# Shaping a minibinder against a ribbon-helix-helix protein

The target is a ribbon-helix-helix domain-containing protein from Labrys, and the sequence used here may be just one domain of it. Its binding site is mostly helical, with hydrophobic residues such as F16, L55, L61, L62 and M66 lying among charged ones such as E13, E27, E41 and R45.

Target sequence: MRIAGHSTTVRLEAAFWQVLDEMARREGLSTSRLISVLYEEALERHGAAPNFASLLRTVCLLYRGMIPPEG

The starting design is a 91-residue minibinder with four helices.

Starting sequence: SQEAFEKKVFKIVEEEEEEEDENASEEERARRLRRKIRRAIVKIFYEKGPPSSEVKKQFERFKEVAKNGSPEEVEEEMEKMAKFLIALTNQ

The two are predicted to dock like this:
């Protein structure tokens, strides 16, 4: 997967991909677009995105606790 | 606590000014709220800097559960991780 003109591979467990897909759907975005937005937000706050996979997992977990999946 | 975390999130959401479109559907308004919540979560987490080695260490434990665990075990571990992350935001 490419993000913001960089060749970056994001490796996540299937459970987290499922959460990202739902998050993107709820914002009206593709999953790749959501990931690009999160990467750019990380750059805005710190000038870099070290440990980006941990950021994605963190957002998935905390978002899920506030906006549970449809069930 | 989850309640304390949610208060921090919604305080940031309220502080974020955004012109309301009177013609926006309820679905569009809900999407904007969800976007604001996501952005607030990123802000809170990065207030302490990039994710720490301890956070990475905890996610390495999760990888083991994800490989071999039942769906119930994966859900339990996700809940434990969320609790750990919330505790970090309260420090």
């Amino acid at each position: 997967m490419r993000i913001a003109g960089h060749s970056t591979t994001v490796r996540l467990e299937a459970a987290f991909w499922q959460v990202l897909d739902e998050m993107a759907r709820r914002e009206g975005l593709s999953t790749s677009r959501l990931i690009s937005v999160l990467y750019e937000e990380a750059l805005e706050r710190h000038g870099a995105a070290p440990n980006f996979a941990s950021l994605l997992r963190t957002v998935c977990l905390l978002y899920r606790g506030m906006i549970p999946p449809e069930g | 606590s989850q309640e304390a975390f949610e208060k921090k999130v919604f305080k940031i959401v309220e502080e974020e000014e955004e012109e309301e479109d009177e013609n926006a559907s309820e679905e569009e308004r809900a999407r904007r709220l969800r976007r604001k919540i996501r952005r607030a979560i990123v802000k809170i987490f990065y207030e302490k800097g990039p994710p720490s080695s301890e956070v990475k260490k905890q996610f390495e434990r999760f990888k083991e559960v994800a490989k071999n665990g039942s769906p119930e075990e994966v859900e339990e571990e996700m809940e434990k991780m969320a609790k750990f992350l919330i505790a970090l935001t309260n420090q």

All structures here are predicted, and the binding outcomes are computed from them rather than measured. Each mutant is built from the incumbent, the best design so far, and compared with it. Substitutions always belong to the binder, and target residues are labelled as such.

## Helix 2 and the edges of the site

With R34->A + F45->Y + P50->R, the binder is predicted to rank far below the incumbent. In helix 2 of the starting design, R34 hydrogen-bonds to the backbone of target R26 and lies against target R26 and I67, while F45 rests on target L55 and T58. The binder's loop residue P50 has no lasting contact. The mutant cannot be placed reliably on the target, and no single substitution can be blamed.

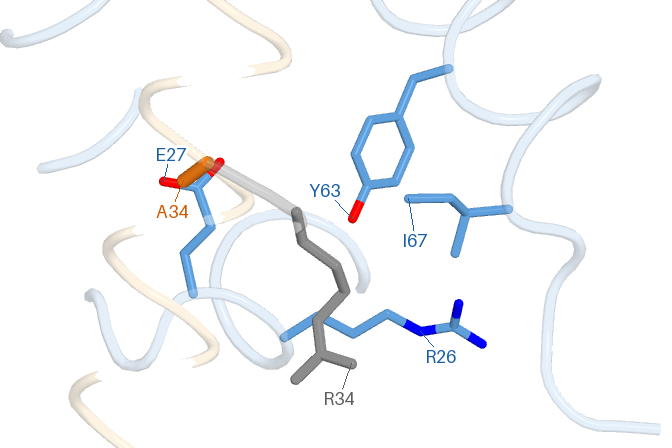
R34->A overlaid on the incumbent's pose near target R26 and I67, with the old side chain gray, the new one orange and target residues blue. Each close-up shows one of several predicted models, with close polar atoms joined by dashes; the discussion ignores those that don't recur across predictions.

For E75->W, the modelled effect on complex formation is about neutral. This helix 4 position gives up a salt bridge with target R64 and instead packs against target A15, V19 and R64, while binder M78 loses touch with that arginine. The new nonpolar contact seems only to repay what is lost.

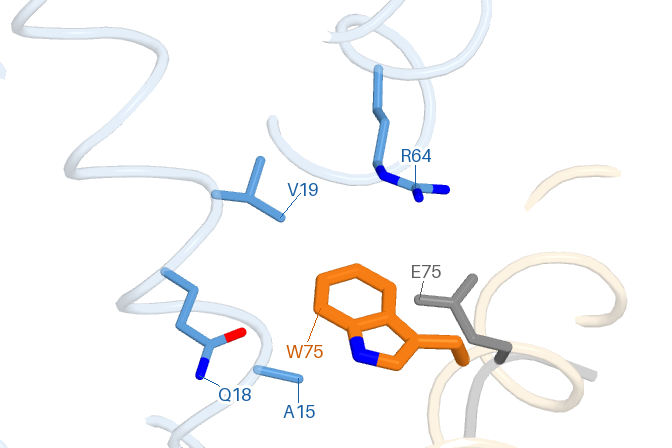
E75->W beside target A15, V19 and R64.

Scoring K43->A + K56->E suggests little change in predicted binding. Alanine at position 43 still touches target R45, so the long lysine appears dispensable. In helix 3, E56 forms a hydrogen bond to target N51, which the lysine only grazed, without evident benefit.

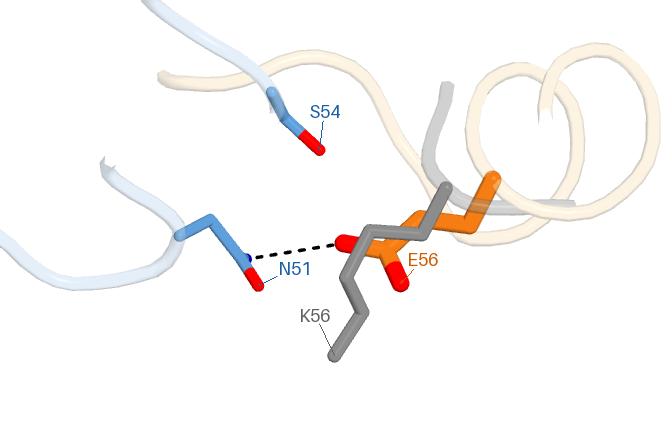
K56->E near target N51 and S54.

The predicted binding call for E6->Q is essentially no change. Both side chains lie against target M66 from helix 1, so the negative charge seems to matter little here.

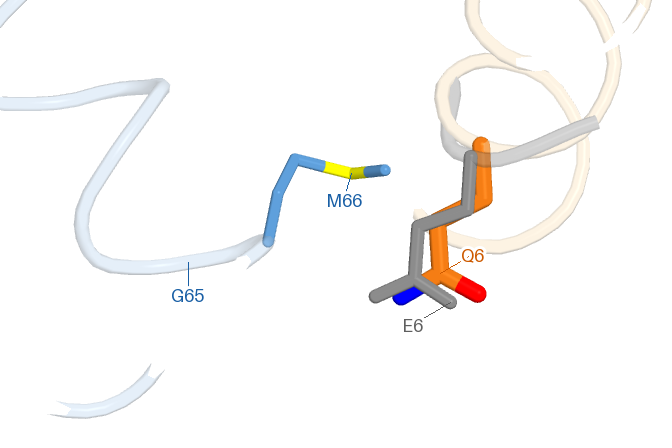
E6->Q next to target G65 and M66.

With R34->L + I37->F + I41->L, the binder is expected to fall far below the incumbent. Besides the contacts of R34, this disturbs I37, which sits on target M66 and I67, and I41, which meets target V59, L62 and Y63. No dependable pose emerges. All the replacements are hydrophobic, so shape may matter on this patch, although the loss of R34 could also be responsible.

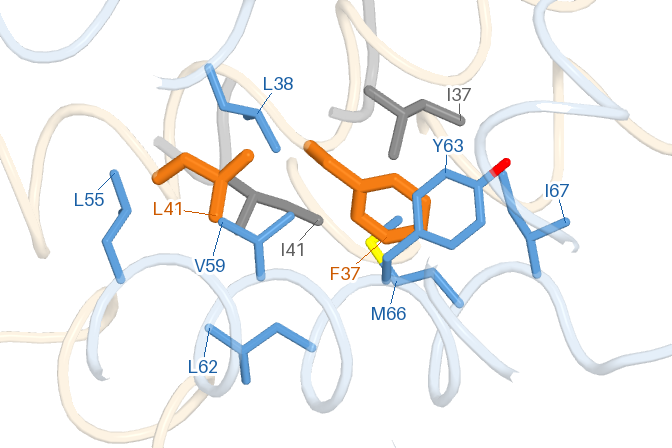
I41->L and I37->F overlaid on the incumbent's pose near target V59, L62, Y63 and M66.

## The aromatic residues and the central loop

For F45->Y, the modelled consequence is a gain in binding. The ring keeps its place on target L55 and T58, and the tyrosine now also touches and hydrogen-bonds to target S54. A hydroxyl plausibly suits this spot, where a leucine borders polar side chains. The mutant becomes the incumbent, and it shows that this substitution alone does not account for the earlier loss with R34->A + F45->Y + P50->R.

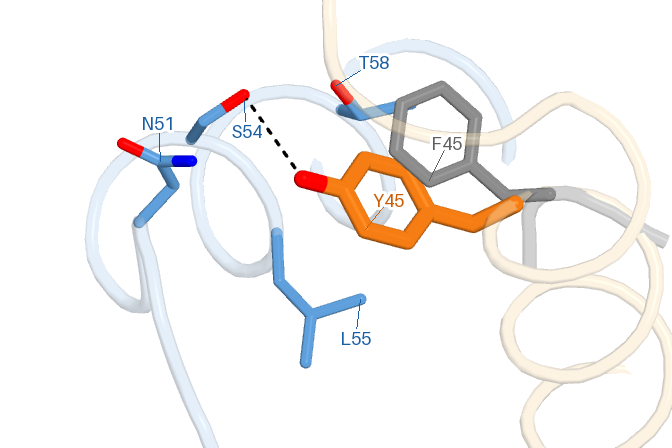
F45->Y among target S54, L55 and T58.

Scoring Y46->N + F62->I points to much poorer predicted binding. In the incumbent, Y46 spreads over target A42, R45, H46 and L55, and F62 in helix 3 covers target E13 and F16. With both rings gone, the pose becomes uncertain. Smaller side chains probably cannot cover these surfaces, but the two effects are not separated.

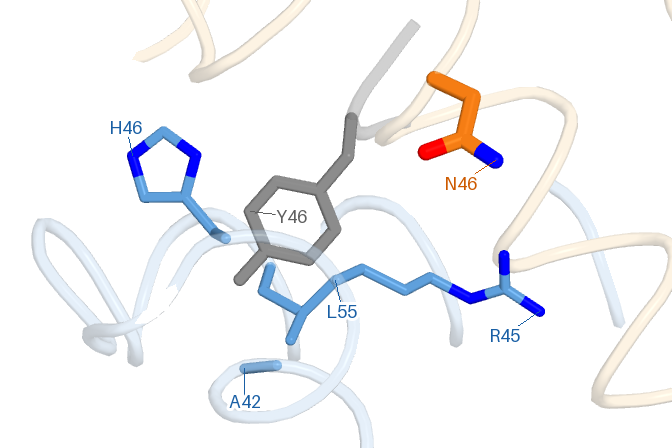
Y46->N overlaid on the incumbent's pose beside target A42, R45, H46 and L55.

The computed call for F62->D is a loss. Aspartate holds no steady contact with the target, and other interactions lapse too, including that of binder F59 with target L61. A short acidic side chain is presumably a poor partner for both the ring of target F16 and the negative charge of target E13.

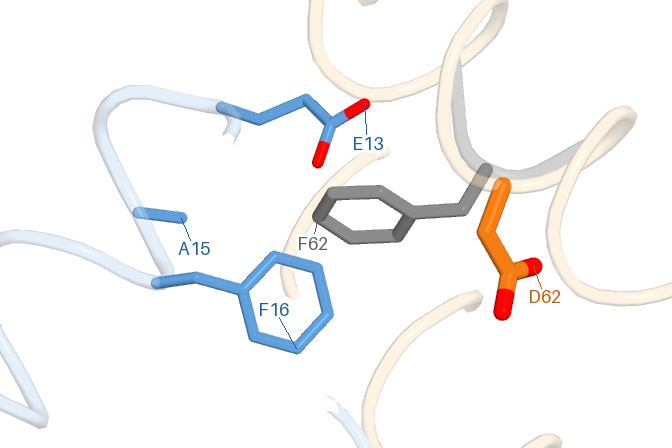
F62->D near target E13, A15 and F16.

With K43->Q + P50->Y + K56->E, the binder likely ranks alongside the incumbent in predicted binding. Q43 stays on target R45, Y50 reaches target T58, and E56 hydrogen-bonds to target S54. Binder Y45 loses its own bond to that serine, so the additions may merely offset losses.

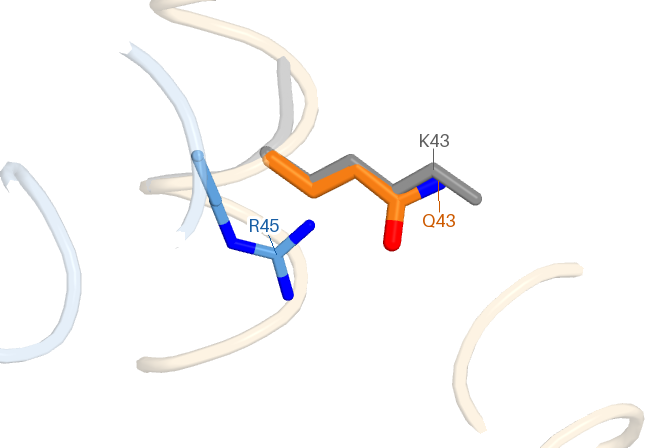
K43->Q beside target R45.

For P50->Y + K67->E, the model shows no real difference in complex formation. Y50 only brushes target T58, and position 67 in helix 3 stays clear of the target with either charge.

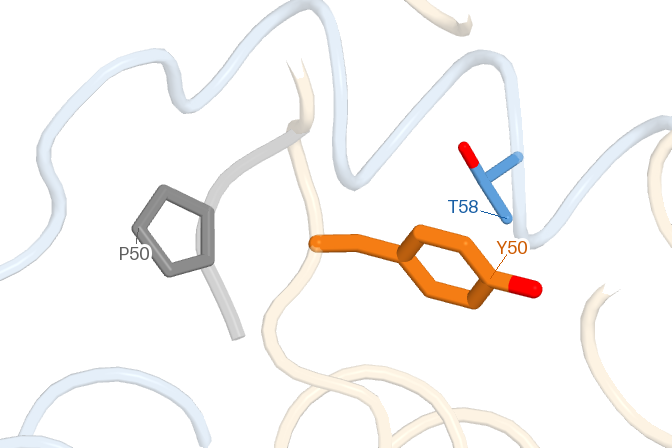
P50->Y near target T58.

## Helices 1 and 2 across the site

Scoring E6->K + R34->F + G49->L suggests better predicted binding. K6 remains on target M66. In the incumbent, R34 touches target R26 and forms a salt bridge with target E70, whereas F34 packs against target R26 and I67. L49, at the end of helix 2, lightly touches target T58 and L62 where glycine had no steady contact. Added nonpolar surface may explain the gain, which comes even though binder Y45 loses its hydrogen bond. All three substitutions are carried forward.

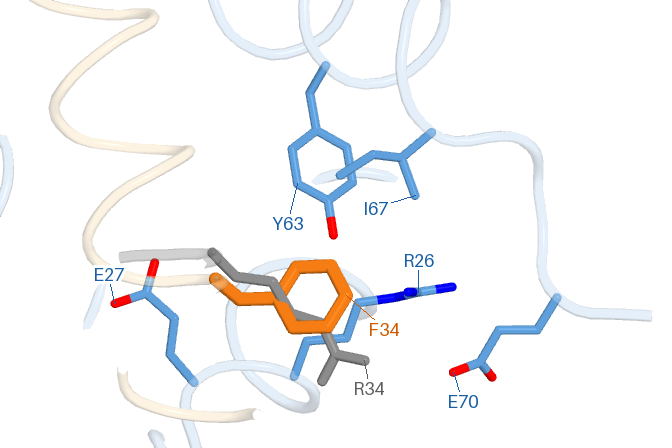
R34->F among target R26, I67 and E70.

The expected outcome for V9->E is a loss of binding. Valine rests on target M66, but glutamate does not. Its helix 1 neighbours F5 and K6 also leave that methionine, and F5 loses target L62 as well. A charge on this hydrophobic face seems to loosen the whole helix's hold.

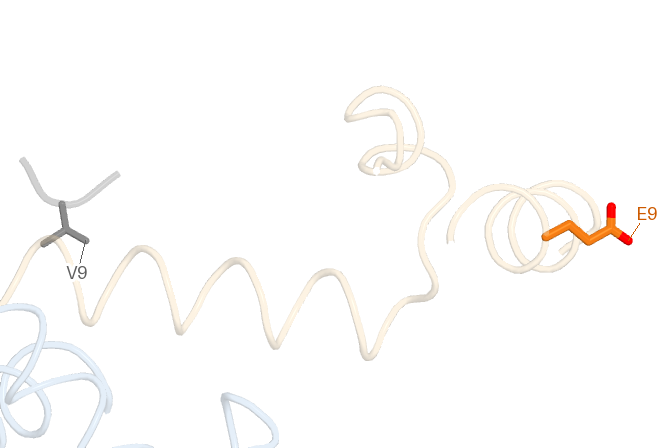
V9->E, with the old binder overlaid on the new pose.

With K6->E + F34->R + Y46->F, the binder is predicted to rank about level with the incumbent. The restored E6 and R34 touch the same target residues as the side chains they replace. F46 keeps target R45, H46 and L55 and adds target A42, so the hydroxyl looks dispensable. Since two of the three recent substitutions are undone at no apparent cost, L49 may underlie that gain, though Y46->F could be compensating.

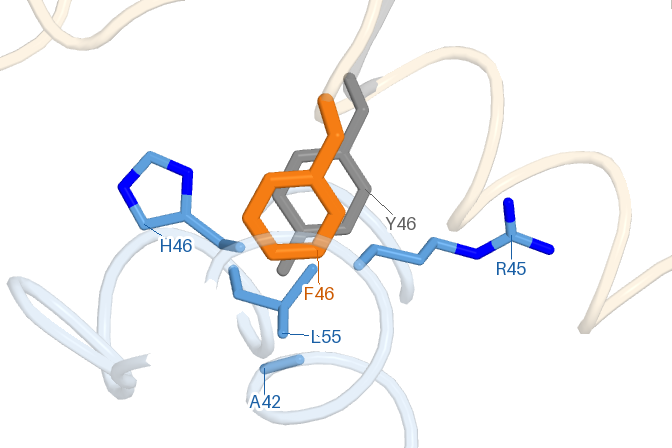
Y46->F against target A42, R45, H46 and L55.

For R35->M + R38->Q + I86->R, the modelled consequence is a large loss. R38 lies along target M23, L34 and L38 and forms salt bridges with target E27 and E41, whereas glutamine makes only glancing contacts and neither bridge. M35 shifts from target E27 to target L29 and V37, and R86 in helix 4 scarcely reaches target G65, on which isoleucine packed. Losing R38 is the likeliest cause, but it is not tested alone.

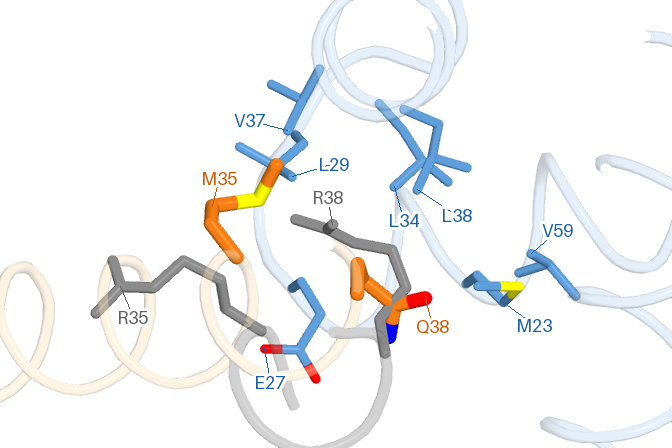
R38->Q and R35->M near target M23, E27, L34, V37 and L38.

## Helix 4 and the rim of the interface

Scoring E77->S + A82->M indicates improved predicted binding. Both positions lie in helix 4, and 77 has no steady target contact before or after. M82 settles onto target L61 and G65, which alanine hardly reached. The long, flexible methionine plausibly fills space beside the small glycine, although an indirect effect of S77 cannot be excluded. Both substitutions join the incumbent.

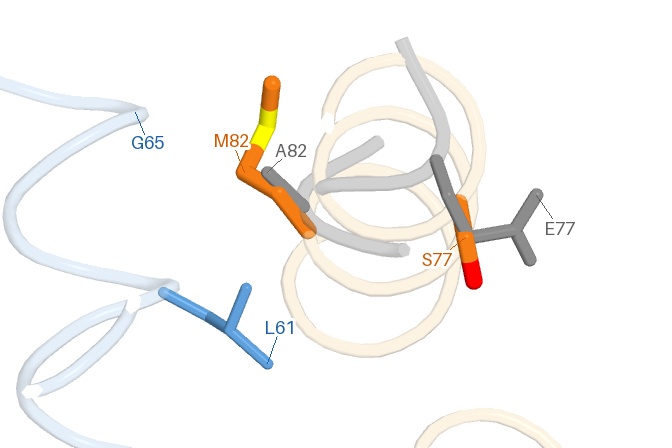
A82->M and E77->S, with target L61 and G65.

The predicted binding call for F34->W + R35->K is a loss. Tryptophan keeps target R26 but exchanges target I67 for target Y63, while lysine touches target E27 as arginine did. The larger ring may fit less well, but these contacts do not settle the cause.

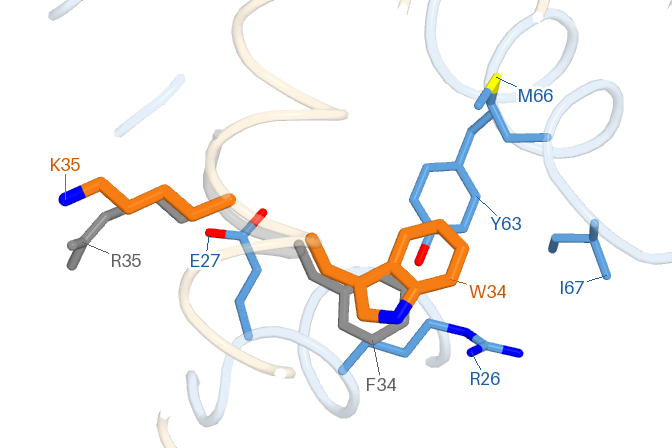
F34->W and R35->K near target R26, E27, Y63 and I67.

With P50->Y + A66->S, the binder is expected to rank above the incumbent. Y50 now lies against target H46 and P50, rather than near target T58 as in the earlier, neutral mutants. S66 in helix 3 keeps alanine's contact with target E13. The tyrosine may benefit from its changed surroundings, or the polar serine may suit the glutamate. Neither is isolated, and both are kept.

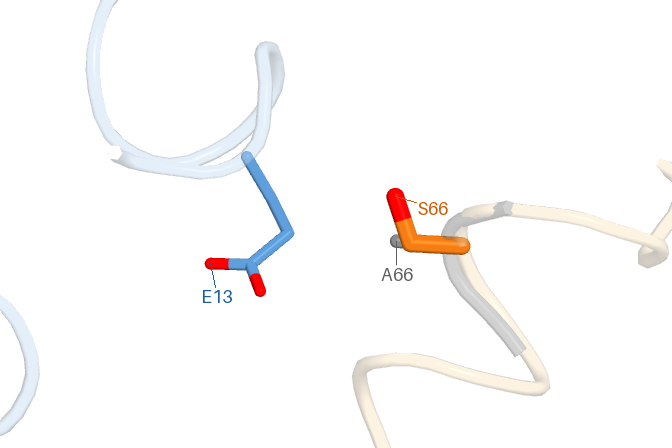
A66->S beside target E13.

For R39->Y + Y46->W, the computed effect on complex formation is a loss. R39 forms a salt bridge with target E41, despite lying near the positive target R45, and tyrosine only skims the two. W46 adds contacts with target P50 and L55, but binder Y50 loses target H46 and binder K43 loses target R45. The missing bridge or crowding by the larger ring could outweigh the added surface.

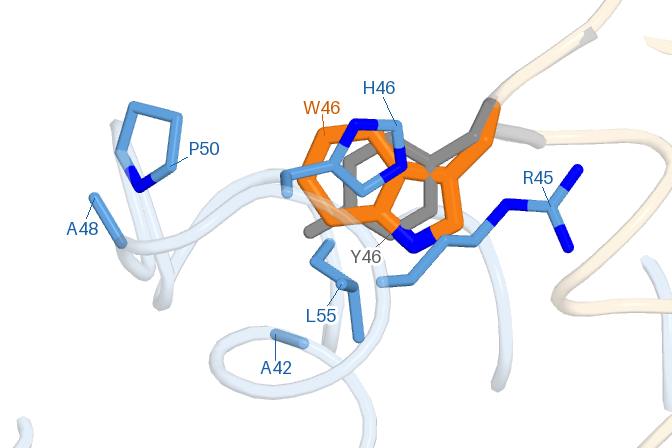
Y46->W among target A42, R45, H46, P50 and L55.

Scoring F5->L + R31->H + R39->S suggests poorer predicted binding. L5 still touches target L62 and M66. H31 keeps target E27 and hydrogen-bonds to the backbone of target R26 and G28, while S39 trades the salt bridge for hydrogen bonds to target E41 and R45. These neutral bonds may not make up for removing positive charges near the target's glutamates, and leucine also offers less surface than phenylalanine.

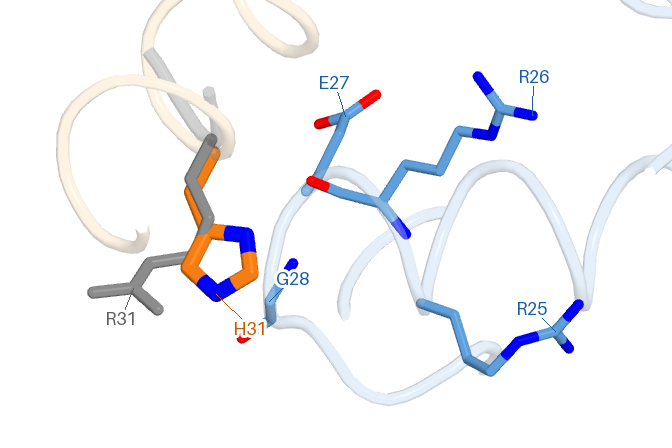
R31->H near target R26, E27 and G28.

## What the target wants

The best design overall carries E6->K + R34->F + F45->Y + G49->L + P50->Y + A66->S + E77->S + A82->M. It is predicted to bind far better than the starting design, and its interface is modelled with confidence.

Final sequence: SQEAFKKKVFKIVEEEEEEEDENASEEERARRLFRKIRRAIVKIYYEKLYPSSEVKKQFERFKEVSKNGSPEEVEESMEKMMKFLIALTNQ

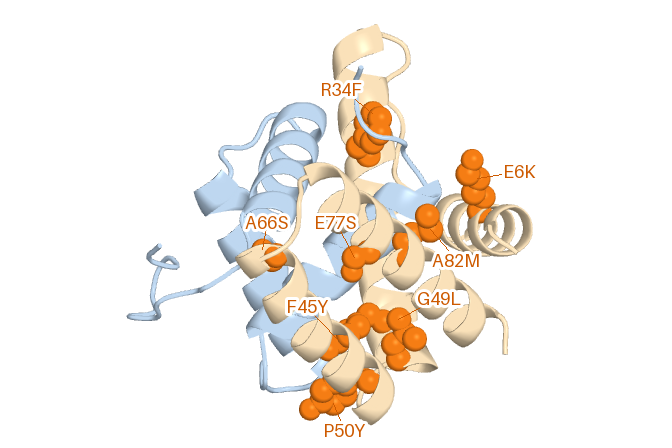
The final complex, with the target pale blue, the binder pale orange and side chains that differ from the start as orange spheres.

The predictions favor broad hydrophobic coverage. Binder F5, V9, F10 and I37 gather around target M66, I41 meets target V59, L62 and Y63, and F59, M78, M81, M82 and L85 surround target L61. Aromatic rings are favored at binder positions 45, 46 and 62: tyrosine at 45, tyrosine or phenylalanine at 46, and phenylalanine at 62. Leucine at 49, tyrosine at 50 and methionine at 82 accompany predicted gains, though only in combination with other substitutions.

The predictions also favor keeping binder R38 and R39, which face the acidic patch of target E27 and E41, although this evidence comes from combined substitutions too. Binder position 34 accepts phenylalanine or arginine, and positions 6, 43, 56, 67 and 75 appear tolerant.

The clearest things to avoid are acidic residues at binder positions 9 and 62. Tryptophan at 34 or 46, small replacements for R34 or Y46, and reshaping of I37 and I41 also warrant caution, since each appears only in mutants predicted to bind less well.